# Designing a minibinder against an antibiotic biosynthesis monooxygenase

The target was an antibiotic biosynthesis monooxygenase from Microbacteriaceae.

Target sequence: MMQTDPITVLAIFTPAPGARSQVLEVMRKYIPRVHGEQGCDLYCIQEEEKTGRIVMFERWASEHDLDLHSQGRIVDELNRALDGLLVGSPEVTRLWPIPIGDPQRGVVRPAY

Starting minibinder: DIGEEFFRYYRLDHEAARSDSPEARALRRRLRRKRVALLREGIRLGDDDVDLYRIALRAIPPD

Predicted structure:
Amino acid sequence: MMQTDPITVLAIFTPAPGARSQVLEVMRKYIPRVHGEQGCDLYCIQEEEKTGRIVMFERWASEHDLDLHSQGRIVDELNRALDGLLVGSPEVTRLWPIPIGDPQRGVVRPAY
Amino acid sequence: DIGEEFFRYYRLDHEAARSDSPEARALRRRLRRKRVALLREGIRLGDDDVDLYRIALRAIPPD
């Protein structure tokens, strides 16, 4: 994969039982700030059906932009705000898109 | 509410972790037992959050 290709991330946050609303409050505060970062094409959360875990899908215009985010102040503040609200550390996986079929439906991407 | 009581003990455990005194260590062991007991009760009752309780229980180290 070329370093300038878009990169996606799967992140799973496990709220401590009883802490899900507090986790969502933190996410509501910080997600809009992440949307302002260079190369942030997607940064959104959804709820896992069976467990209620918070699943985040991200898309960054390049691995460099993702590296800047991952080492940046906004994500550092987010992680500190989540301290004491999660079971374990967030599970974070970097992923290279494998486009197949329709170029819009075949990748994780933002809505227009 | 099992989740509410779990979170209360979870927060107390985080506060207690700021100290390494014998009293703090003893408190943390008691809080751990209470959290384990709550998760096991929630699993036994089969409430809506049972899958989350199983994940949380696996994350608590054994004695």
């Amino acid at each position: 994969m070329m370093q300038t290709d878009p990169i996606t991330v799967l992140a799973i946050f496990t709220p401590a039982p009883g802490a899900r609303s507090q986790v969502l409050e933190v996410m509501r505060k910080y997600i809009p700030r992440v949307h302002g970062e260079q190369g942030c094409d997607l940064y959104c959360i959804q709820e896992e059906e069976k467990t209620g875990r918070i699943v985040m899908f991200e898309r960054w215009a390049s691995e460099h932009d993702l590296d800047l985010h991952s080492q940046g102040r906004i994500v550092d503040e987010l992680n500190r705000a989540l301290d004491g609200l999660l079971v374990g550390s967030p599970e974070v996986t970097r992923l290279w898109p494998i486009p197949i079929g329709d170029p819009q439906r075949g990748v994780v991407r933002p809505a227009y | 509410d099992i989740g509410e009581e779990f979170f209360r003990y979870y927060r107390l455990d985080h506060e207690a972790a700021r100290s390494d005194s014998p009293e703090a260590r003893a408190l943390r062991r008691r809080l751990r037992r209470k959290r384990v007991a709550l998760l096991r009760e929630g699993i036994r009752l089969g409430d809506d959050d049972v899958d989350l309780y199983r994940i949380a229980l696996r994350a608590i180290p054994p004695d």

The structures here were modelled, and every effect on binding is a prediction drawn from them rather than a measurement.

## The binder's helices around target P17

Design 1 put L52A and I55N into the starting binder, which served as the template, and predicted binding was greatly reduced. In the binder's third helix, L52 had rested on target P17, and I55 on target T51 and R53. The variant had no reliable bound pose, but shortening one hydrophobic side chain and making the other polar plausibly weakened this helix's hold.

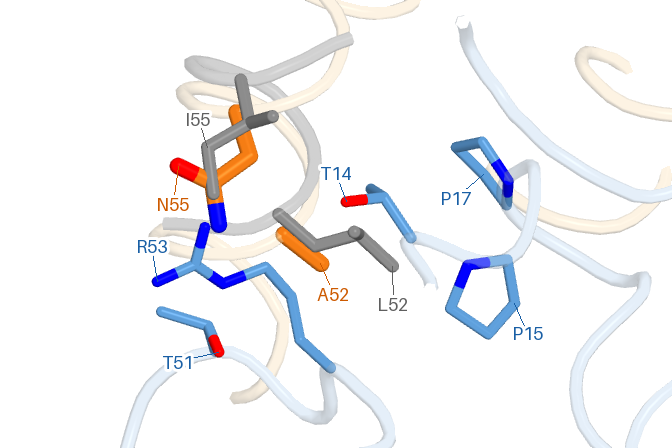
Binder changes I55N and L52A near target P17, T51 and R53, with old side chains in gray, new ones in orange and target residues in blue. Here and below, any dashes link polar atoms that lie close in one sampled model; the text goes by what most predictions agree on, which may be fewer bonds.

With G3S and F7N in the first helix, design 2 ranked far worse than the template. Binder G3 had only grazed target P17 and G18, whereas F7 had spread across target G18, A19, Q22 and L85. No convincing complex emerged. I suspect the loss of the ring, since a small, polar asparagine could hardly cover that patch.

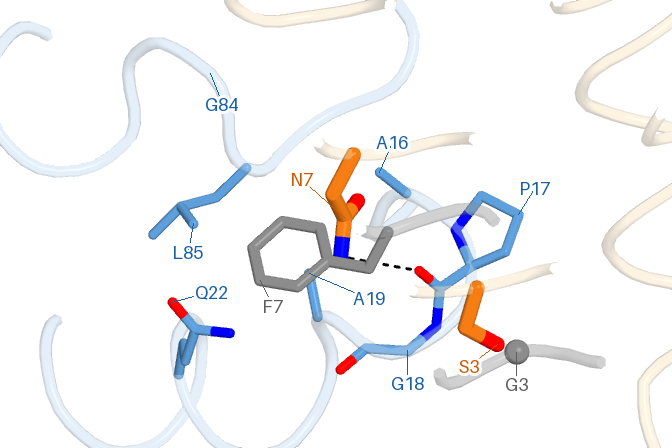
Binder changes F7N and G3S beside target G18, A19, Q22 and L85.

Design 3, carrying F6V and L39I, was predicted to bind much more weakly. Binder F6 had lain against target P17, which L39 in the second helix scarcely reached. Aromatic rings pack well on proline, and valine offers less surface and suits a helix less well. That is an inference, as the model could not place this variant with confidence.

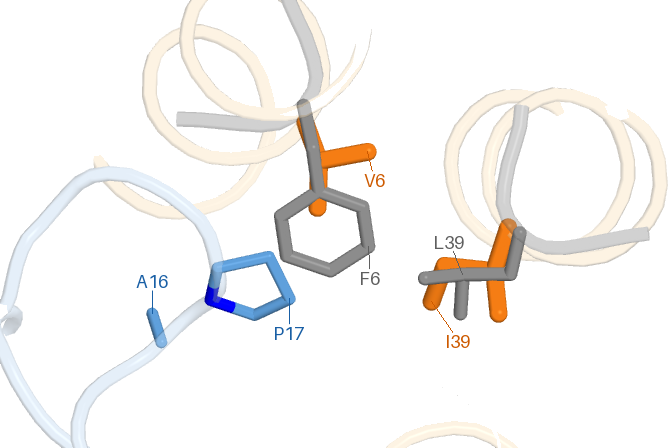
Binder changes F6V and L39I near target A16 and P17.

F7Q, L52G and A56N left design 4 far behind in the prediction. Binder F7 had covered the target's G18 to Q22 stretch and L85, while L52 and A56 had both met target P17. No dependable pose remained. Two nonpolar side chains became amides and a third vanished, so any of the three could have mattered.

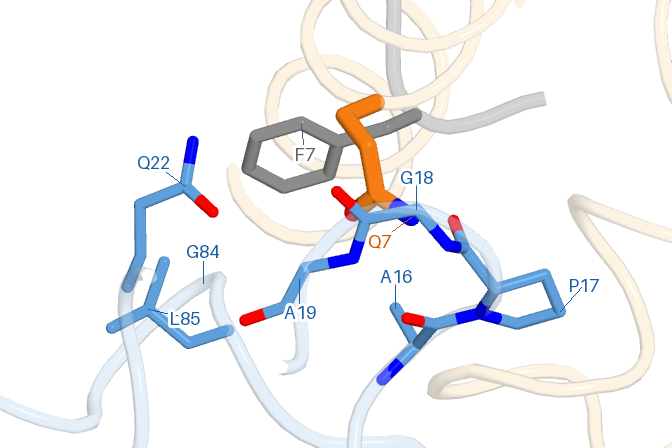
Binder change F7Q near target G18, A19, Q22 and L85, with the variant laid onto the template's pose.

Design 5 paired F6M with H14S and was predicted to impair binding severely. These first-helix residues had touched separate target loops, F6 at P17 and H14 at G84, and the variant's placement was uncertain. Methionine is hydrophobic but lacks a rigid, flat face, and serine may have been too short to reach the target.

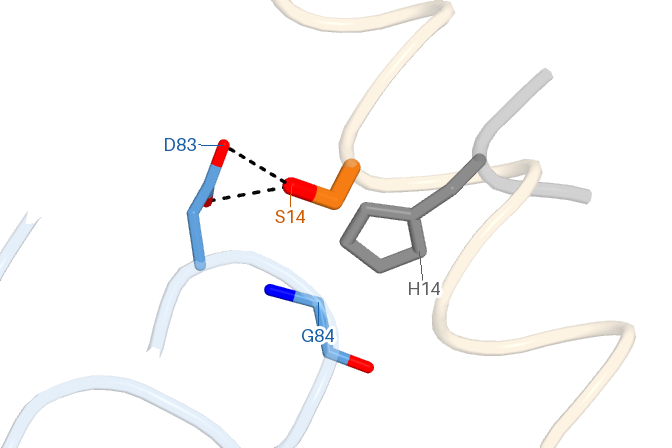
Binder change H14S next to target D83 and G84.

Design 6 combined F6Y, Y10T and L52V, and it ranked much worse. Binder F6 and L52 had both contacted target P17. Y10 had packed against target A16, G84 and L86 and made a hydrogen bond to the L86 backbone. There was no trustworthy pose to inspect, but threonine probably could not span that distance, while tyrosine at position 6 at least preserved a ring.

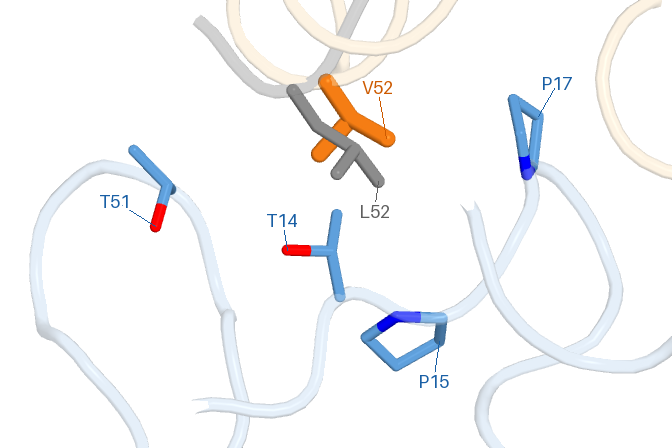
Binder change L52V near target T14, P15, P17 and T51.

For design 7, with F7H and D51E, predicted binding fell sharply and no clear pose was found. Binder D51, in the third helix, had leaned on target T51, and glutamate kept its charge while adding length. Histidine is smaller and more polar than phenylalanine, so it may have been a poor cover for target A19 and L85, though neither change was tested alone.

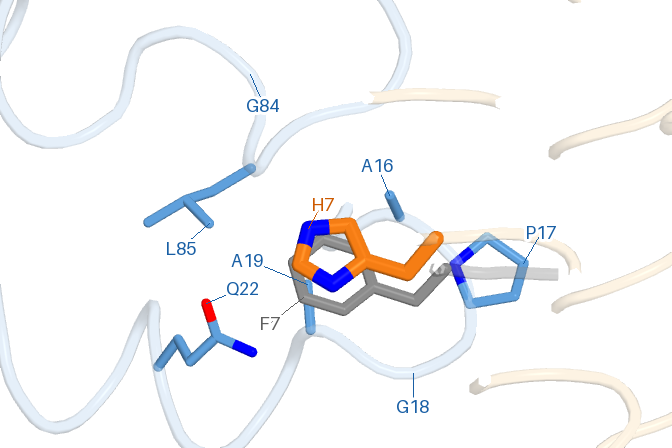
Binder change F7H facing target G18, A19, Q22 and L85.

G3Y and F6E put design 8 far behind the template. Binder G3 had sat at the edge of target P17 and G18, with F6 against P17, and the variant did not settle into a credible complex. Tyrosine may have crowded that edge, and glutamate would have brought a charge to a proline that could not compensate it.

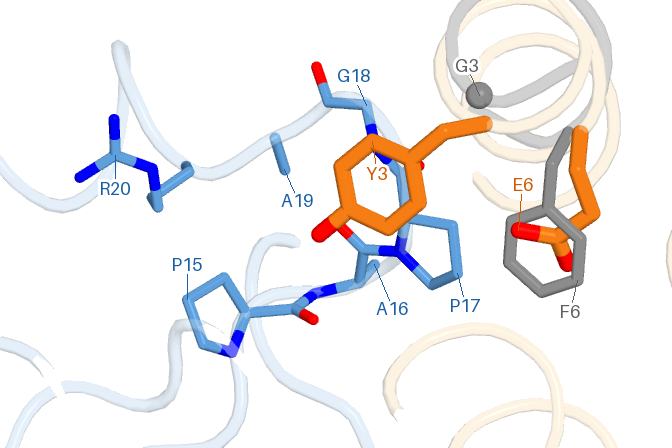
Binder changes G3Y and F6E by target P17 and G18, with the variant superposed on the template's pose.

## The target's K50–T51 and D83–G88 loops

Design 9 introduced L52K and I60T, and predicted binding was improved. Binder position 52 switched partners, from target P17 as leucine to target T51 as lysine. Position 60, in a loop, had no lasting target contact as either residue. Elsewhere, binder Y10 gained packing on target V87, H14 on target D83, and D51 on target K50.

Lysine can pack with its hydrocarbon stem while leaving its charge in water, which may suit the polar edge around target T51. The new contacts elsewhere suggest that the binder settled a little differently, although the gain cannot be assigned to one change. Both were kept, and design 9 became the template.

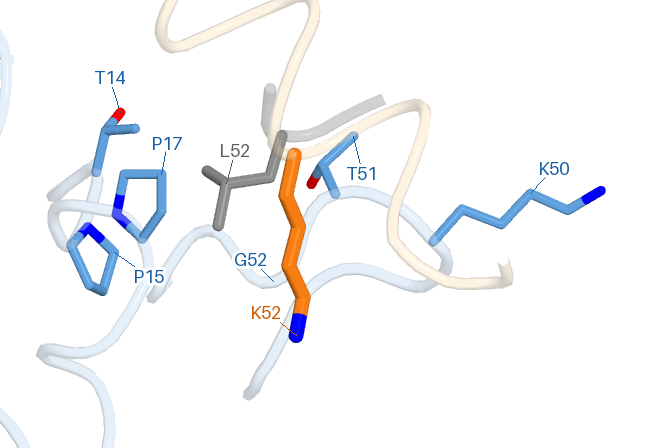
Binder change L52K among target P17, K50, T51 and G52.

Design 10 added F6M and D51N to this template and was predicted to bind far more weakly. Binder F6 had by now been touching both target P17 and V87, and D51 both target K50 and T51. The variant lacked a reliable pose. It gave up a ring between two loops and a negative charge beside a lysine, and either loss could explain the drop.

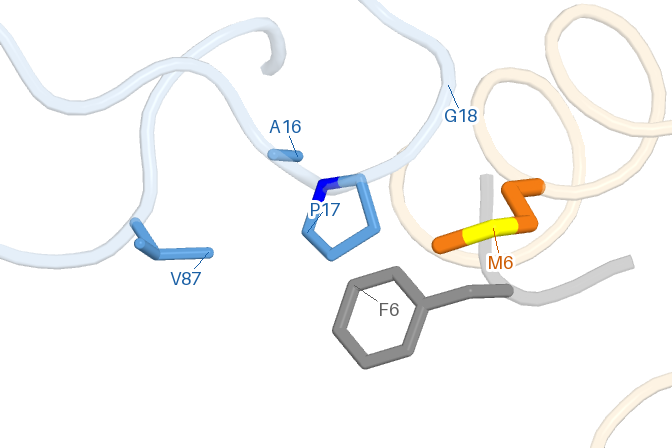
Binder change F6M near target P17 and V87, with the variant laid onto the template's pose.

Predicted binding was also greatly reduced in design 11, which carried F6M, L39M and Y53F. Binder F6 had bridged target P17 and V87, while Y53 had packed against P17 and L39 had only brushed it. No firm placement was found. F6M had now appeared in three much weaker predictions with different partners, which made it a suspect without clearing the other changes.

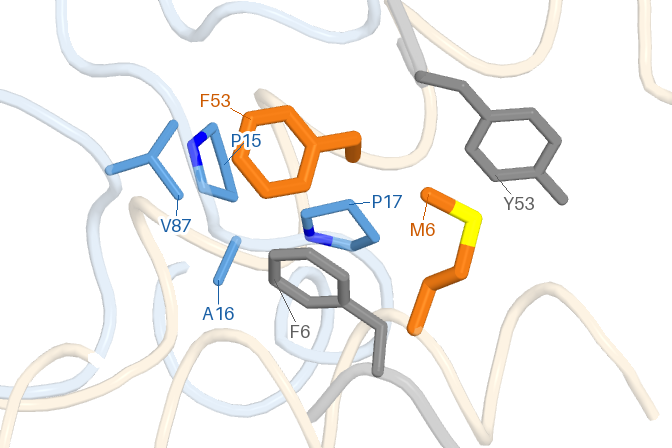
Binder changes F6M and Y53F around target P17 and V87, with the variant overlaid on the template's pose.

Design 12, with Y10D, D48Q and K52Y, ranked far worse and gave no convincing complex. Binder Y10 had touched target A16, G84, L86 and V87 and hydrogen-bonded to the L86 backbone. D48, in a binder loop, had made slight contact with target K50, and K52 had rested on target T51. A short, charged aspartate seems ill suited to the mostly nonpolar site of Y10, although the bulk added at position 52 might also have hurt.

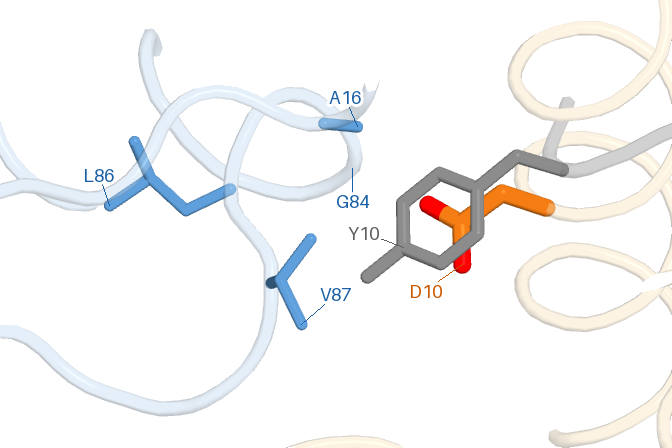
Binder change Y10D facing target A16, G84, L86 and V87.

F6Y, Y10H and I55A brought design 13 out ahead in the prediction. Binder Y6 kept target P17 and V87 and added A16. H10 packed less widely than the tyrosine had, but retained target A16 and the hydrogen bond to the L86 backbone. A55 still met target T51 and R53 despite its size. Further along, binder A59 gained contact with target T14, and P61 with target G88.

Perhaps the smaller residues at positions 10 and 55 let the binder sit closer, with histidine still supplying a ring and a hydrogen bond. F6Y had also been in design 6, so it was no guarantee of improvement. All three changes went forward together in the new template.

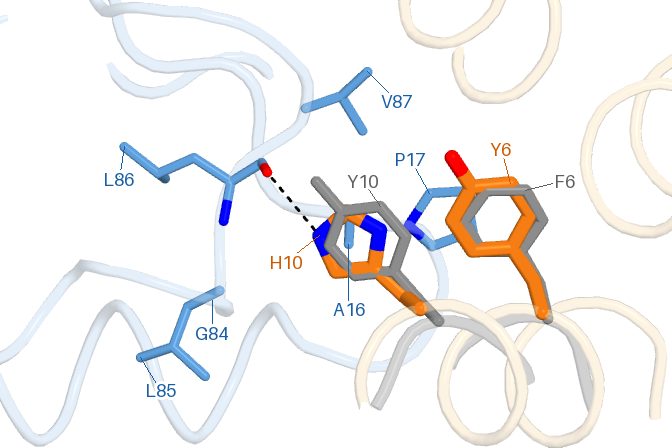
Binder changes Y10H and F6Y against target A16, P17, L86 and V87.

## The faces of binder helices 1 and 3

Design 14 applied A55V, A56G and R58T to the third helix, and it was predicted to bind much more weakly. Binder A55 had contacted target T51 and R53, A56 had met target P17, and R58 had skimmed target T51. No reliable pose resulted. Size alone is an unlikely explanation at position 55, where isoleucine had fitted earlier. All three new residues favor helices less than those they replaced, so the helix itself may have suffered.

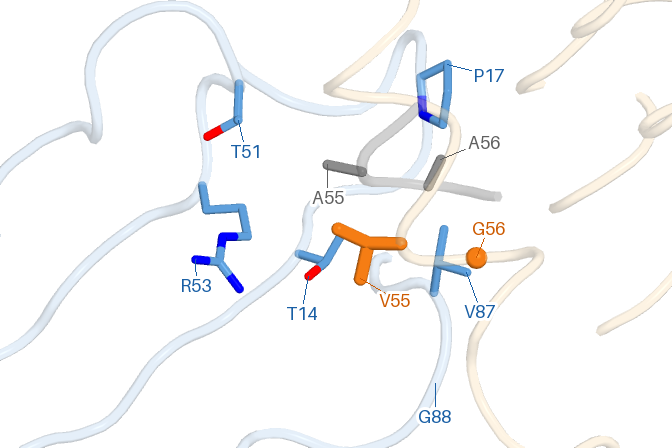
Binder changes A55V and A56G near target P17, T51 and R53, with the variant laid onto the template's pose.

G3A, H10L and K52S were predicted to impair binding heavily in design 15, whose placement was again uncertain. Binder G3 had bordered target P17 and G18, H10 had packed on target A16 and bonded to the L86 backbone, and K52 had lain along target T51. Leucine's side chain cannot form a hydrogen bond, and serine lacks lysine's reach, so two anchors may have gone at once.

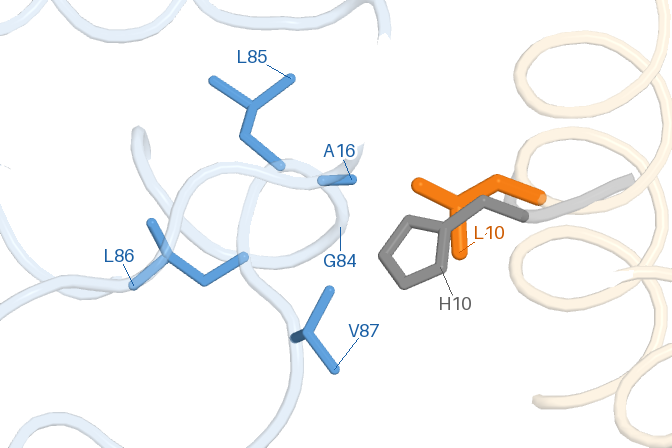
Binder change H10L near target A16 and L86, with the variant superposed on the template's pose.

Design 16 brought together G3Y, H14K and A59T and came out far behind in the prediction. In the template, binder H14 had packed on target D83 and G84 and hydrogen-bonded to D83, while A59 had touched target T14 and V87. The variant had no dependable pose. Lysine could in principle pair with the aspartate, but it may have fitted less well than the ring, and the bulk added at positions 3 and 59 could have interfered.

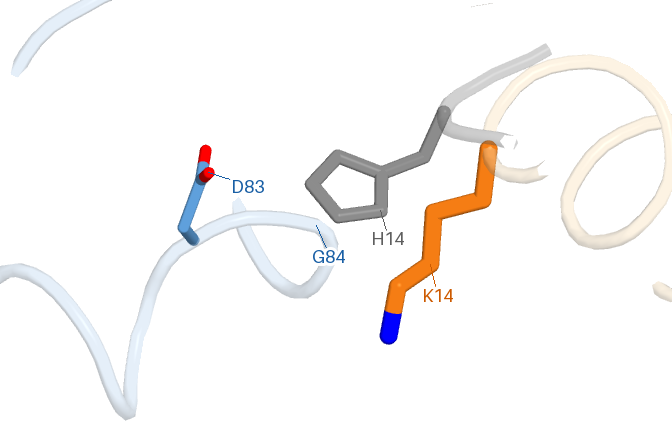
Binder change H14K by target D83 and G84, with the variant overlaid on the template's pose.

With G3L, R11L and A55E, design 17 ranked far worse. Binder L3 packed on target P17, which glycine had only grazed, and L11 lightly touched target G84, where arginine had made no steady contact. E55 kept target T51 and R53 and formed a salt bridge with R53. Binder F7 gained target A16, and H10 and H14 gained hydrogen bonds to the target's G84 backbone.

Against that, binder Y6 lost target A16 and V87, and D51 lost target T51. The larger side chains may have nudged the binder out of position, but the contacts do not fully explain so large a drop.

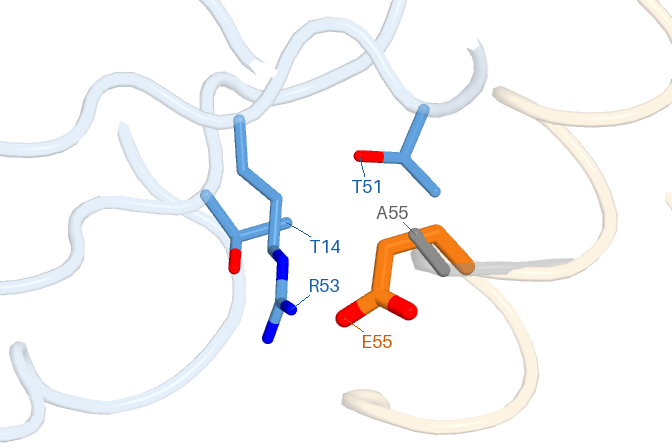
Binder change A55E beside target T14, T51 and R53.

## What this target wants from a binder

Design 13 was the best overall, carrying F6Y, Y10H, L52K, I55A and I60T. It ranked far better than the starting binder and had a confidently predicted interface.

Final sequence: DIGEEYFRYHRLDHEAARSDSPEARALRRRLRRKRVALLREGIRLGDDDVDKYRAALRATPPD

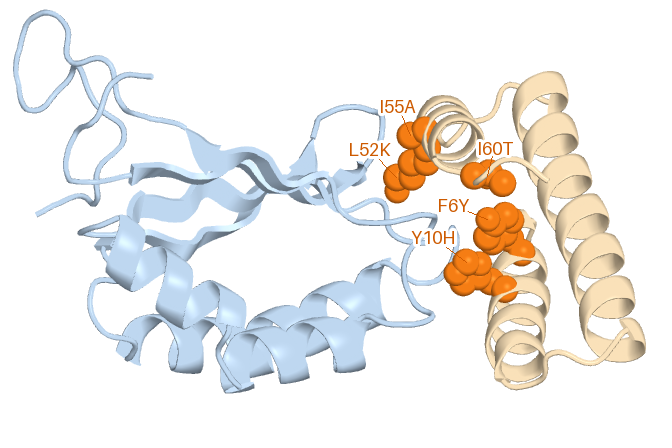
The whole final complex, with the target in pale blue, the binder in pale orange and side chains that differ from the start as orange spheres.

Changes always came in groups, so the lessons for single positions are inferences. On the binder's first helix, the predictions favored a row of rings. These were tyrosine or phenylalanine at 6 against target P17 and V87, phenylalanine at 7 over target G18, A19, Q22 and L85, histidine or tyrosine at 10 bonding to the target's L86 backbone, and histidine at 14 beside target D83 and G84.

On the third helix, they favored aspartate at 51 and lysine at 52 by the target's K50–T51 loop, with Y53 and A56 against target P17. Alanines at 55 and 59 suited the surface formed by target T51, R53, T14 and V87, and binder P61 extended the contact to target G88.

The predictions argued against removing the first-helix rings, replacing binder G3, shortening position 52 or loading the third helix with poor helix formers. They also gave no reason to trade existing packing for a salt bridge to target R53.